User: The target is a KTSC domain-containing protein from Pseudomonadota: MDTAIATRPAIPLVTVESSQIAAIGHDAATNTLAVQFPSKTDRPGSVYHYANFTAADYAAFQAAESKGKHFIHQIKPFEEKYPFTRIS

The starting binder is a nanobody: DVQLVESGGGLVQAGGSLRLSCAASGFTFSDRYMYWGRQAPGKGREWVSGISDDGITTYYASSVKGRFTISRDNAKNTLYLQMNNLKPEDTALYYCATLKIYSNDLEKASYYWGQGTQVTVSS

Predicted complex (target, then binder):
């Protein structure tokens, strides 16, 4: 039986060059951004999903010179625009 | 010691306008992104608007876009919010804010907030 389908993360994460963000991903079908923060322990870092995050928003994030600055200035302050849920 | 002091609130009829100010001290204002937030009675604080350190890039919550304009004067260390076509739903305590310190722990990032200035919009 293939249980991997039921247990796989909804949004694949890709490691990025940042000391402040470990990985990001996007699901264009659901307009959902995934952000993984760096681990502080032996366990994987926390993962959050942000809604209403279009493909254009993601392209701008991917192109940012600093993923950390882009997140803290363009994404995090706008909780009404990008409602979020901690996944893990 | 960071201080953010808001002013310019008051009672205004629906459709009216107000201009809020936030006087900043205790940090290098021209290096900081600045934000406005608000808290209606019985509700949690919500983001309203933000502005980049040089004033070129601005951001707005969907509920205020087209009605509110954020601006700054870096020579006066002052942040502004021009509020037009005010609605009863805009009634809230309005706060200015800035990020405490950039660090590697963005998940736990937090902001300095002022004491707020009350805006009351009558119908």
């Amino acid at each position: 039986m293939d249980t991997a389908i039921a247990t796989r993360p909804a949004i694949p994460l890709v490691t990025v060059e940042s000391s402040q963000i470990a990985a990001i991903g996007h699901d264009a079908a659901t307009n959902t951004l995934a952000v993984q923060f760096p681990s502080k322990t032996d366990r994987p870092g926390s993962v959050y999903h942000y809604a209403n995050f279009t493909a254009a928003d993601y392209a701008a994030f991917q192109a940012a010179e600093s993923k950390g600055k882009h997140f803290i200035h363009q994404i995090k302050p706008f909780e009404e625009k990008y409602p979020f849920t901690r996944i893990s | 010691d960071v201080q953010l002091v808001e002013s310019g609130g008051g009672l205004v009829q629906a459709g009216g306008s107000l201009r809020l100010s936030c006087a900043a001290s205790g940090f290098t204002f021209s290096d900081r992104y600045m934000y406005w937030g608000r808290q209606a009675p019985g509700k949690g604080r919500e983001w309203v608007s933000g502005i980049s350190d040089d004033g070129i890039t601005t951001y707005y919550a969907s509920s205020v876009k087209g009605r509110f304009t954020i601006s700054r004067d870096n020579a006066k260390n002052t942040l502004y919010l021009q509020m037009n076509n005010l609605k009863p739903e805009d009634t809230a305590l309005y706060y200015c804010a800035t990020l405490k310190i950039y660090s590697n722990d963005l998940e736990k990032a937090s902001y300095y907030w002022g004491q707020g200035t009350q805006v009351t919009v009558s119908s």

Where do they meet?

Model: Numbering sequentially along each chain, the binder's CDR3 loop covers a hydrophobic patch that includes target Phe37, Phe71 and Ile72, and reaches the polar loop residues Gln20 and Lys40. CDR1 meets target His73, on a helix, and Pro77 beyond it. All structures and binding effects here are predicted, not measured.

User: What does L99V do in the first trial?

Model: It ranks about the same, so the starting design remains the parent, the best design so far on which each change is made. Both leucine and valine at this CDR3 position rest against target Ile72.

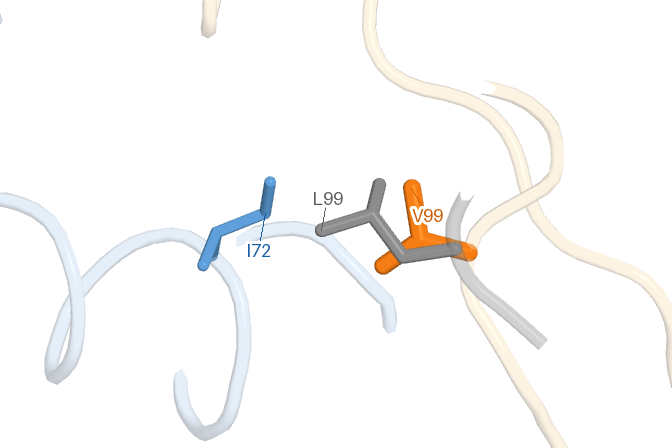
L99V beside target Ile72, with the old side chain gray, the new one orange and the target blue. Throughout, dashed lines are the polar contacts of just the one model drawn; the text counts only contacts that most of the models share.

User: And L106V?

Model: This ranks better and becomes the parent. In CDR3, leucine contacts target Gln20, Ile21, Gly68 and Phe71; valine keeps Gln20 and Phe71 but trades the others for Phe37 and Ile72. The compact branch may fit this hydrophobic patch better, although binder Leu99 loses target Ile72 and binder Glu107 loses its salt bridge to target Lys40.

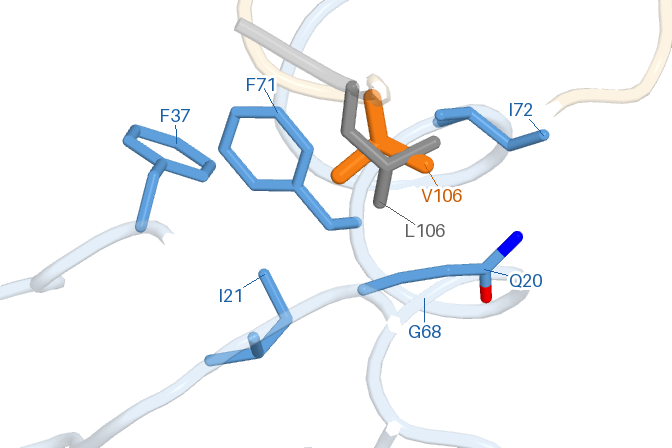
L106V among target Gln20, Ile21, Phe37, Gly68, Phe71 and Ile72.

User: What about T57E, in CDR2?

Model: The ranking is essentially unchanged, and the parent stays. Threonine has no steady contact, while glutamate grazes target Lys69. Framework contacts shift, including a new salt bridge from binder Glu46 to target Lys81, without net benefit.

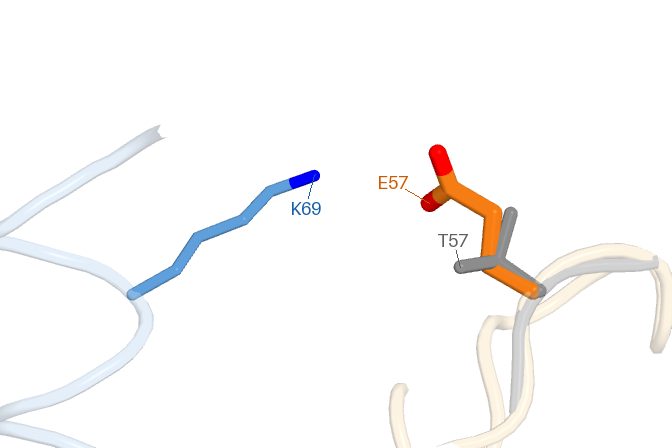
T57E near target Lys69, with the old binder laid onto the new pose.

User: How does E107D fare?

Model: It is computed to be unfavorable. The CDR3 glutamate lies against target Phe37 and Tyr48, hydrogen-bonds to Ser46 and Tyr48, and makes a backbone hydrogen bond with Lys76. With aspartate, the binder cannot be placed reliably. The charge is the same, so reach probably matters.

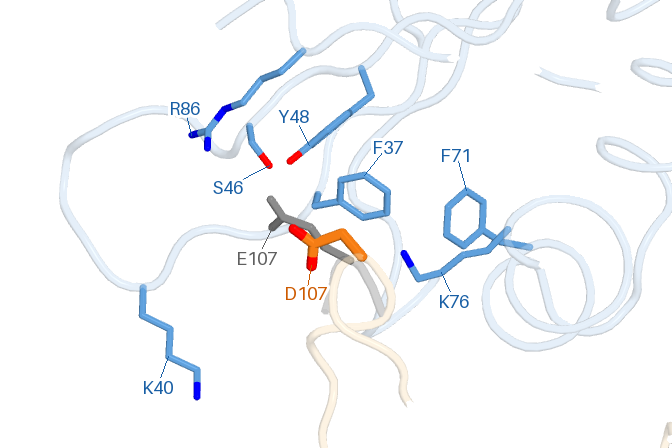
E107D with target Phe37, Ser46, Tyr48, Lys76 and their neighbors.

User: And N104G, in the same loop?

Model: That ranks worse. Asparagine hydrogen-bonds to target Ser19 and leans on Gln20, whereas glycine leaves the binding arrangement uncertain. Its flexibility may loosen CDR3.

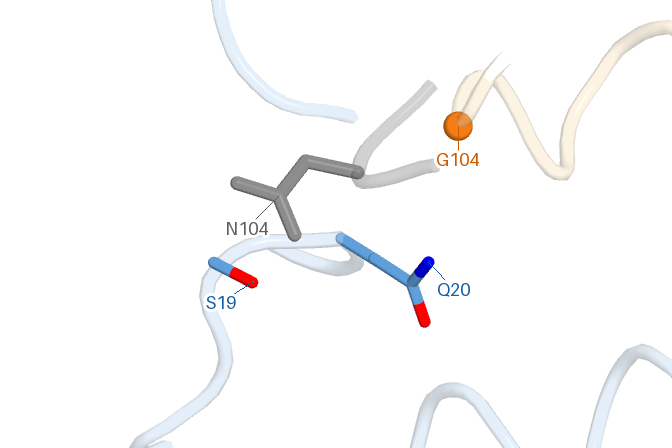
N104G beside target Ser19 and Gln20.

User: What about N104D?

Model: It ranks level with the parent and is not kept. Aspartate only brushes target Ser19 and Gln20, while binder Glu107 regains its salt bridge to target Lys40. Either that compensates, or having a side chain here matters more than the hydrogen bond.

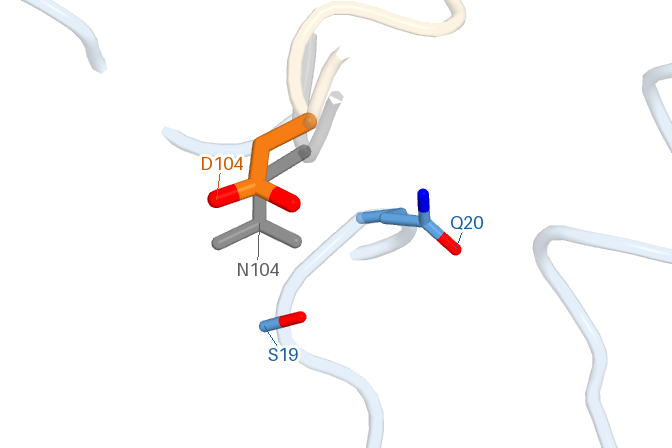
N104D beside target Ser19 and Gln20.

User: What happens with Y111E?

Model: The design ranks far worse. This CDR3 tyrosine hydrogen-bonds to the backbone of target Ile72, and no dependable complex emerges with glutamate. A shorter, charged side chain probably suits these nonpolar surroundings poorly.

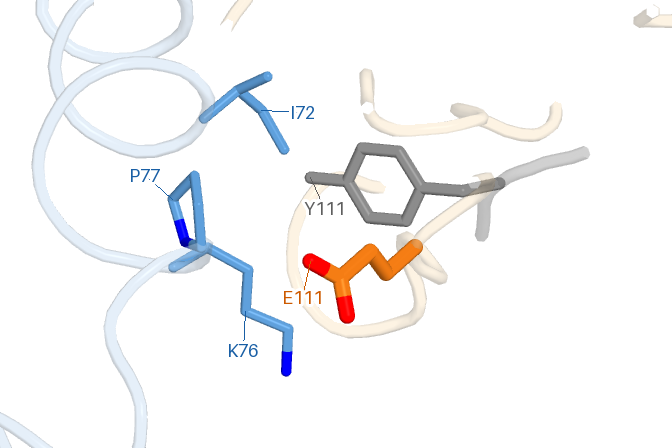
Y111E with target Ile72, Lys76 and Pro77.

User: How about reversing a CDR3 charge with K108D?

Model: It is computed to be neutral, so lysine stays. Aspartate replaces a like-charge encounter with target Lys40 by a salt bridge. That looks attractive, but charge pairing may scarcely repay the cost of shedding water.

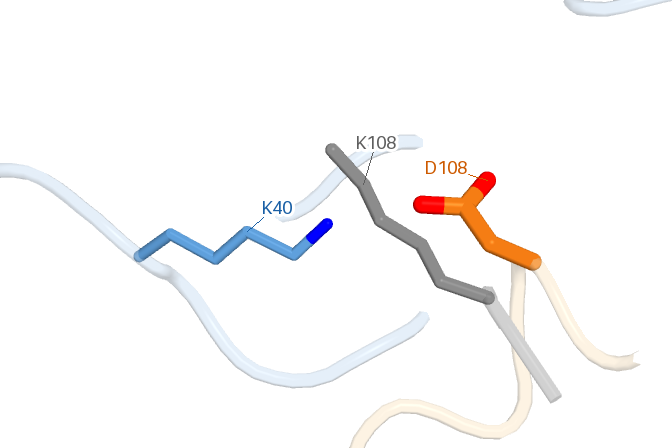
K108D beside target Lys40.

User: And Y102V?

Model: The ranking holds steady, as does the parent. This CDR3 tyrosine touches target His73 in the starting design but has no lasting contact in the parent, and neither does valine.

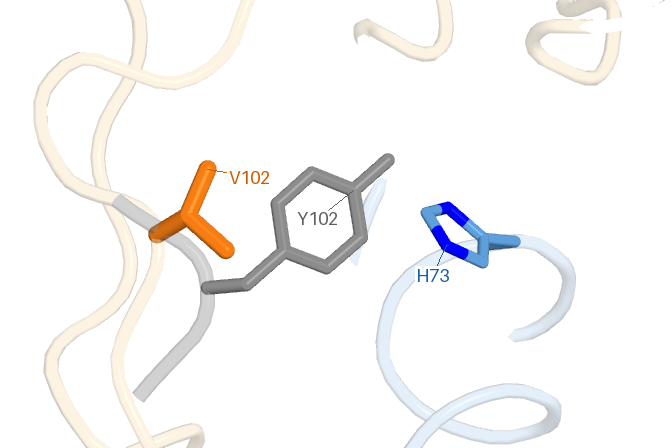
Y102V near target His73.

User: What does Y33L do in CDR1?

Model: It ranks worse. Tyrosine sits against target His73, which leucine hardly reaches, though binder Tyr111 gains contact with target Pro77. A flat aromatic ring is probably the better partner for histidine.

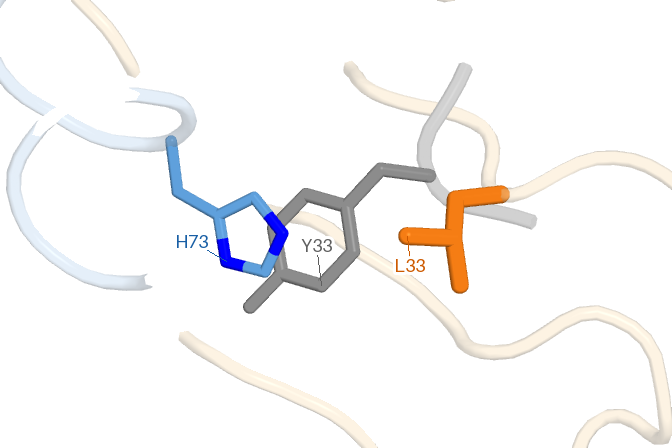
Y33L beside target His73.

User: And Y33S?

Model: This change is also computed to be unfavorable. Serine removes the ring that meets target His73, and the binder's placement becomes doubtful, again suggesting a need for aromatic surface.

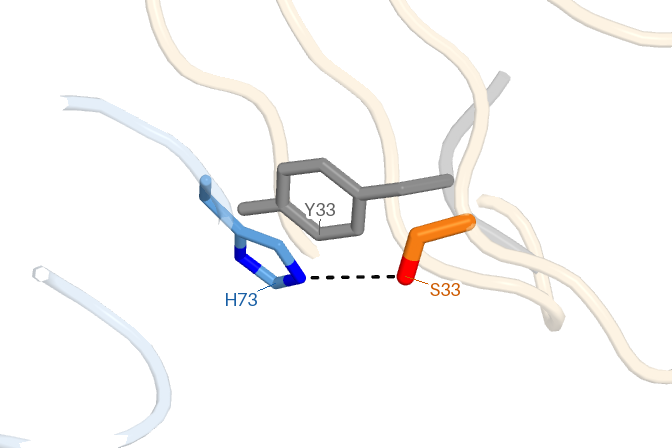
Y33S beside target His73.

User: How does K108H compare?

Model: It ranks better and joins L106V in the parent. Lysine holds a positive charge near target Lys40, while the mostly neutral histidine just skims it. Reduced repulsion may help, but aspartate also removes that repulsion without a gain, so the contacts do not fully explain this.

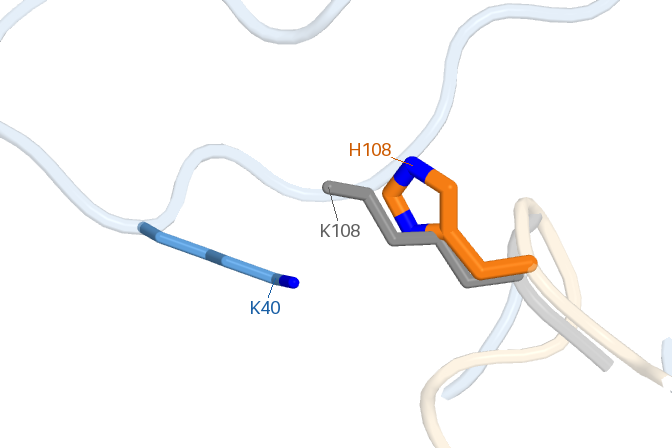
K108H beside target Lys40.

User: What about Y35I, in CDR1?

Model: The design ranks far better, and the change is carried forward. Tyrosine hydrogen-bonds to target His73 and the Ile72 backbone, and touches Pro77. Isoleucine instead nestles against target His73 and Phe78. Binder Tyr111 gains packing with target Ile72, while binder Ala109 loses target Lys76. The smaller hydrophobic side chain may allow a fit worth more than the lost hydrogen bonds.

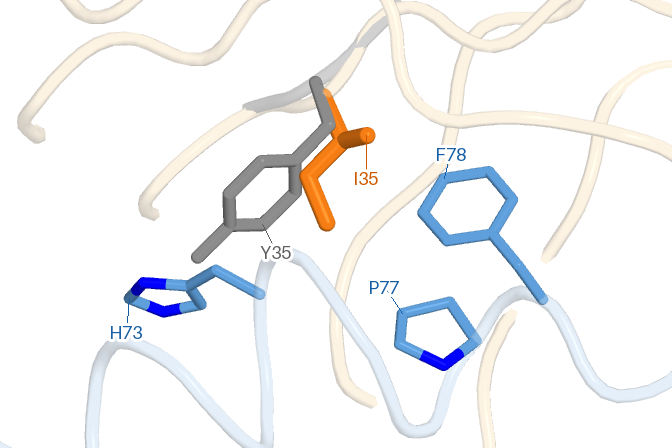
Y35I with target His73, Pro77 and Phe78, the old binder laid onto the new pose.

User: What does Y111I do on this parent?

Model: It is computed to be strongly unfavorable. Tyrosine now lies against target Ile72, Lys76 and Pro77 while bonding to the Ile72 backbone; isoleucine keeps only Pro77. Binder Leu99 and Ile101 gain packing, but binder Ser103 and Asp105 lose their links to target Gln20 and Lys40, suggesting that CDR3 shifts.

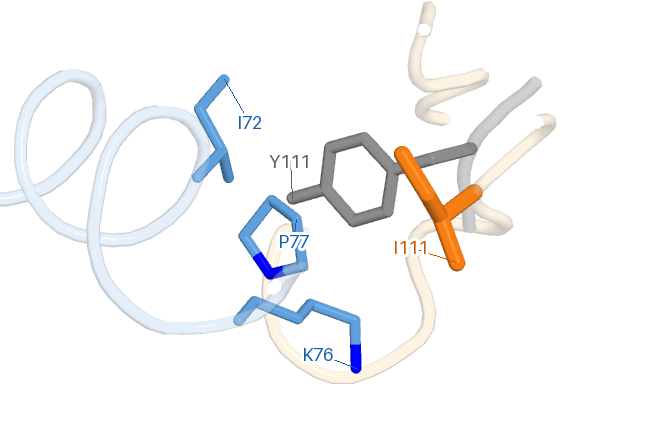
Y111I with target Ile72, Lys76 and Pro77.

User: And Y111Q?

Model: That ranks far worse too. Glutamine can donate hydrogen bonds, yet it misses the backbone of target Ile72 and only grazes Pro77. The backbone hydrogen bond between binder Ser103 and target Gln20 disappears again.

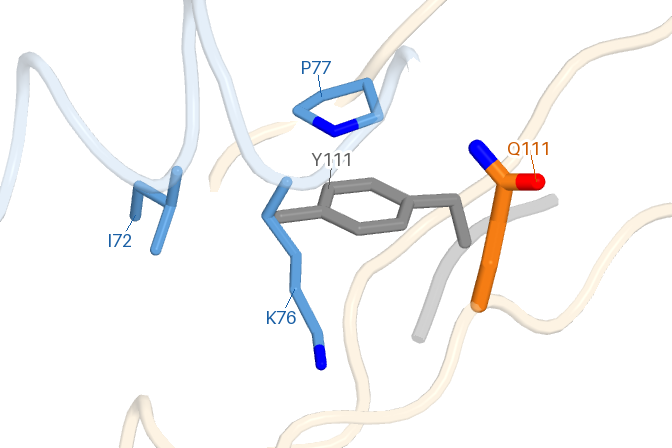
Y111Q with target Ile72, Lys76 and Pro77.

User: How does T57E fare on the current parent?

Model: It again ranks about the same and is left out. Neither threonine nor glutamate holds a target contact from this CDR2 position.

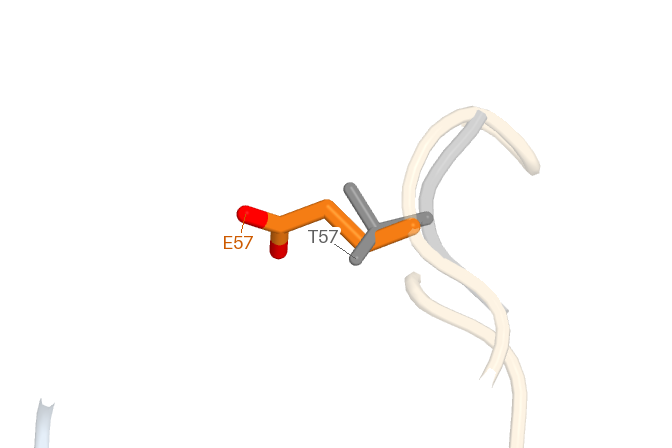
T57E, with no target residue close enough to draw.

User: What about Y111W?

Model: It ranks far worse. Tryptophan keeps the hydrogen bond to the backbone of target Ile72 and the packing with Ile72 and Pro77, but trades Lys76 for His73. Despite some new contacts elsewhere, binder Ile35 loses target His73, and binder Ser103 loses target Gln20. The larger ring probably displaces its neighbors, so the hydrogen bond alone seems insufficient.

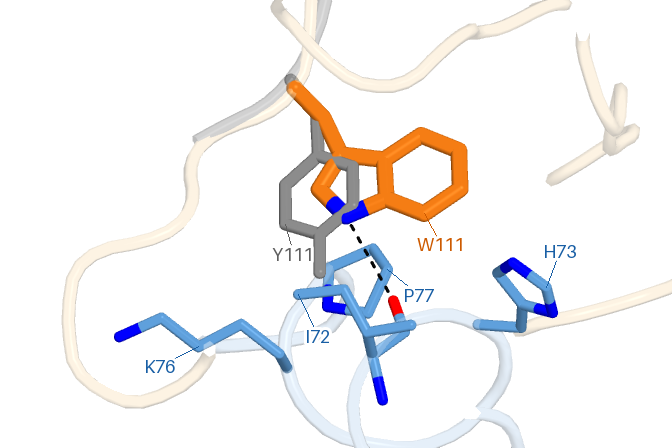
Y111W with target Ile72, His73, Lys76 and Pro77.

User: Which design ranks best overall?

Model: The one carrying Y35I/L106V/K108H, which ranks far better than the start and has a confidently predicted interface: DVQLVESGGGLVQAGGSLRLSCAASGFTFSDRYMIWGRQAPGKGREWVSGISDDGITTYYASSVKGRFTISRDNAKNTLYLQMNNLKPEDTALYYCATLKIYSNDVEHASYYWGQGTQVTVSS

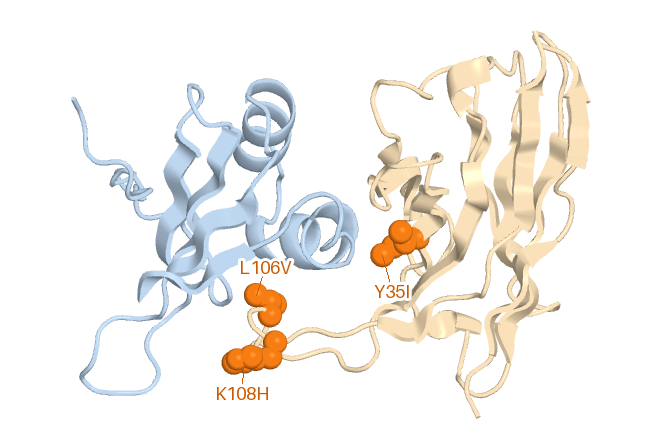
The final complex, with the target pale blue, the binder pale orange and the Y35I/L106V/K108H side chains as orange spheres.

User: What does this target want from a binder?

Model: The predictions favor compact, branched hydrophobic residues at binder positions 35 and 106, the first against target His73 and Phe78, the second against Phe37, Phe71 and Ile72. They favor binder Tyr33 against target His73, the full reach of binder Glu107 toward target Ser46 and Tyr48, and especially binder Tyr111, whose ring and hydroxyl both engage target Ile72.

Near target Lys40, histidine is the best residue tried at binder position 108, while position 104 accepts asparagine or aspartate. The binder's framework extends the modelled interface, with Trp47 and Trp113 against target Phe78, though no trial tests them. Binder positions 57, 99 and 102 tolerate the changes tried.

The predictions argue against glycine at binder position 104, a shorter acid at 107, losing the ring at 33 and, most strongly, replacing Tyr111, even with tryptophan.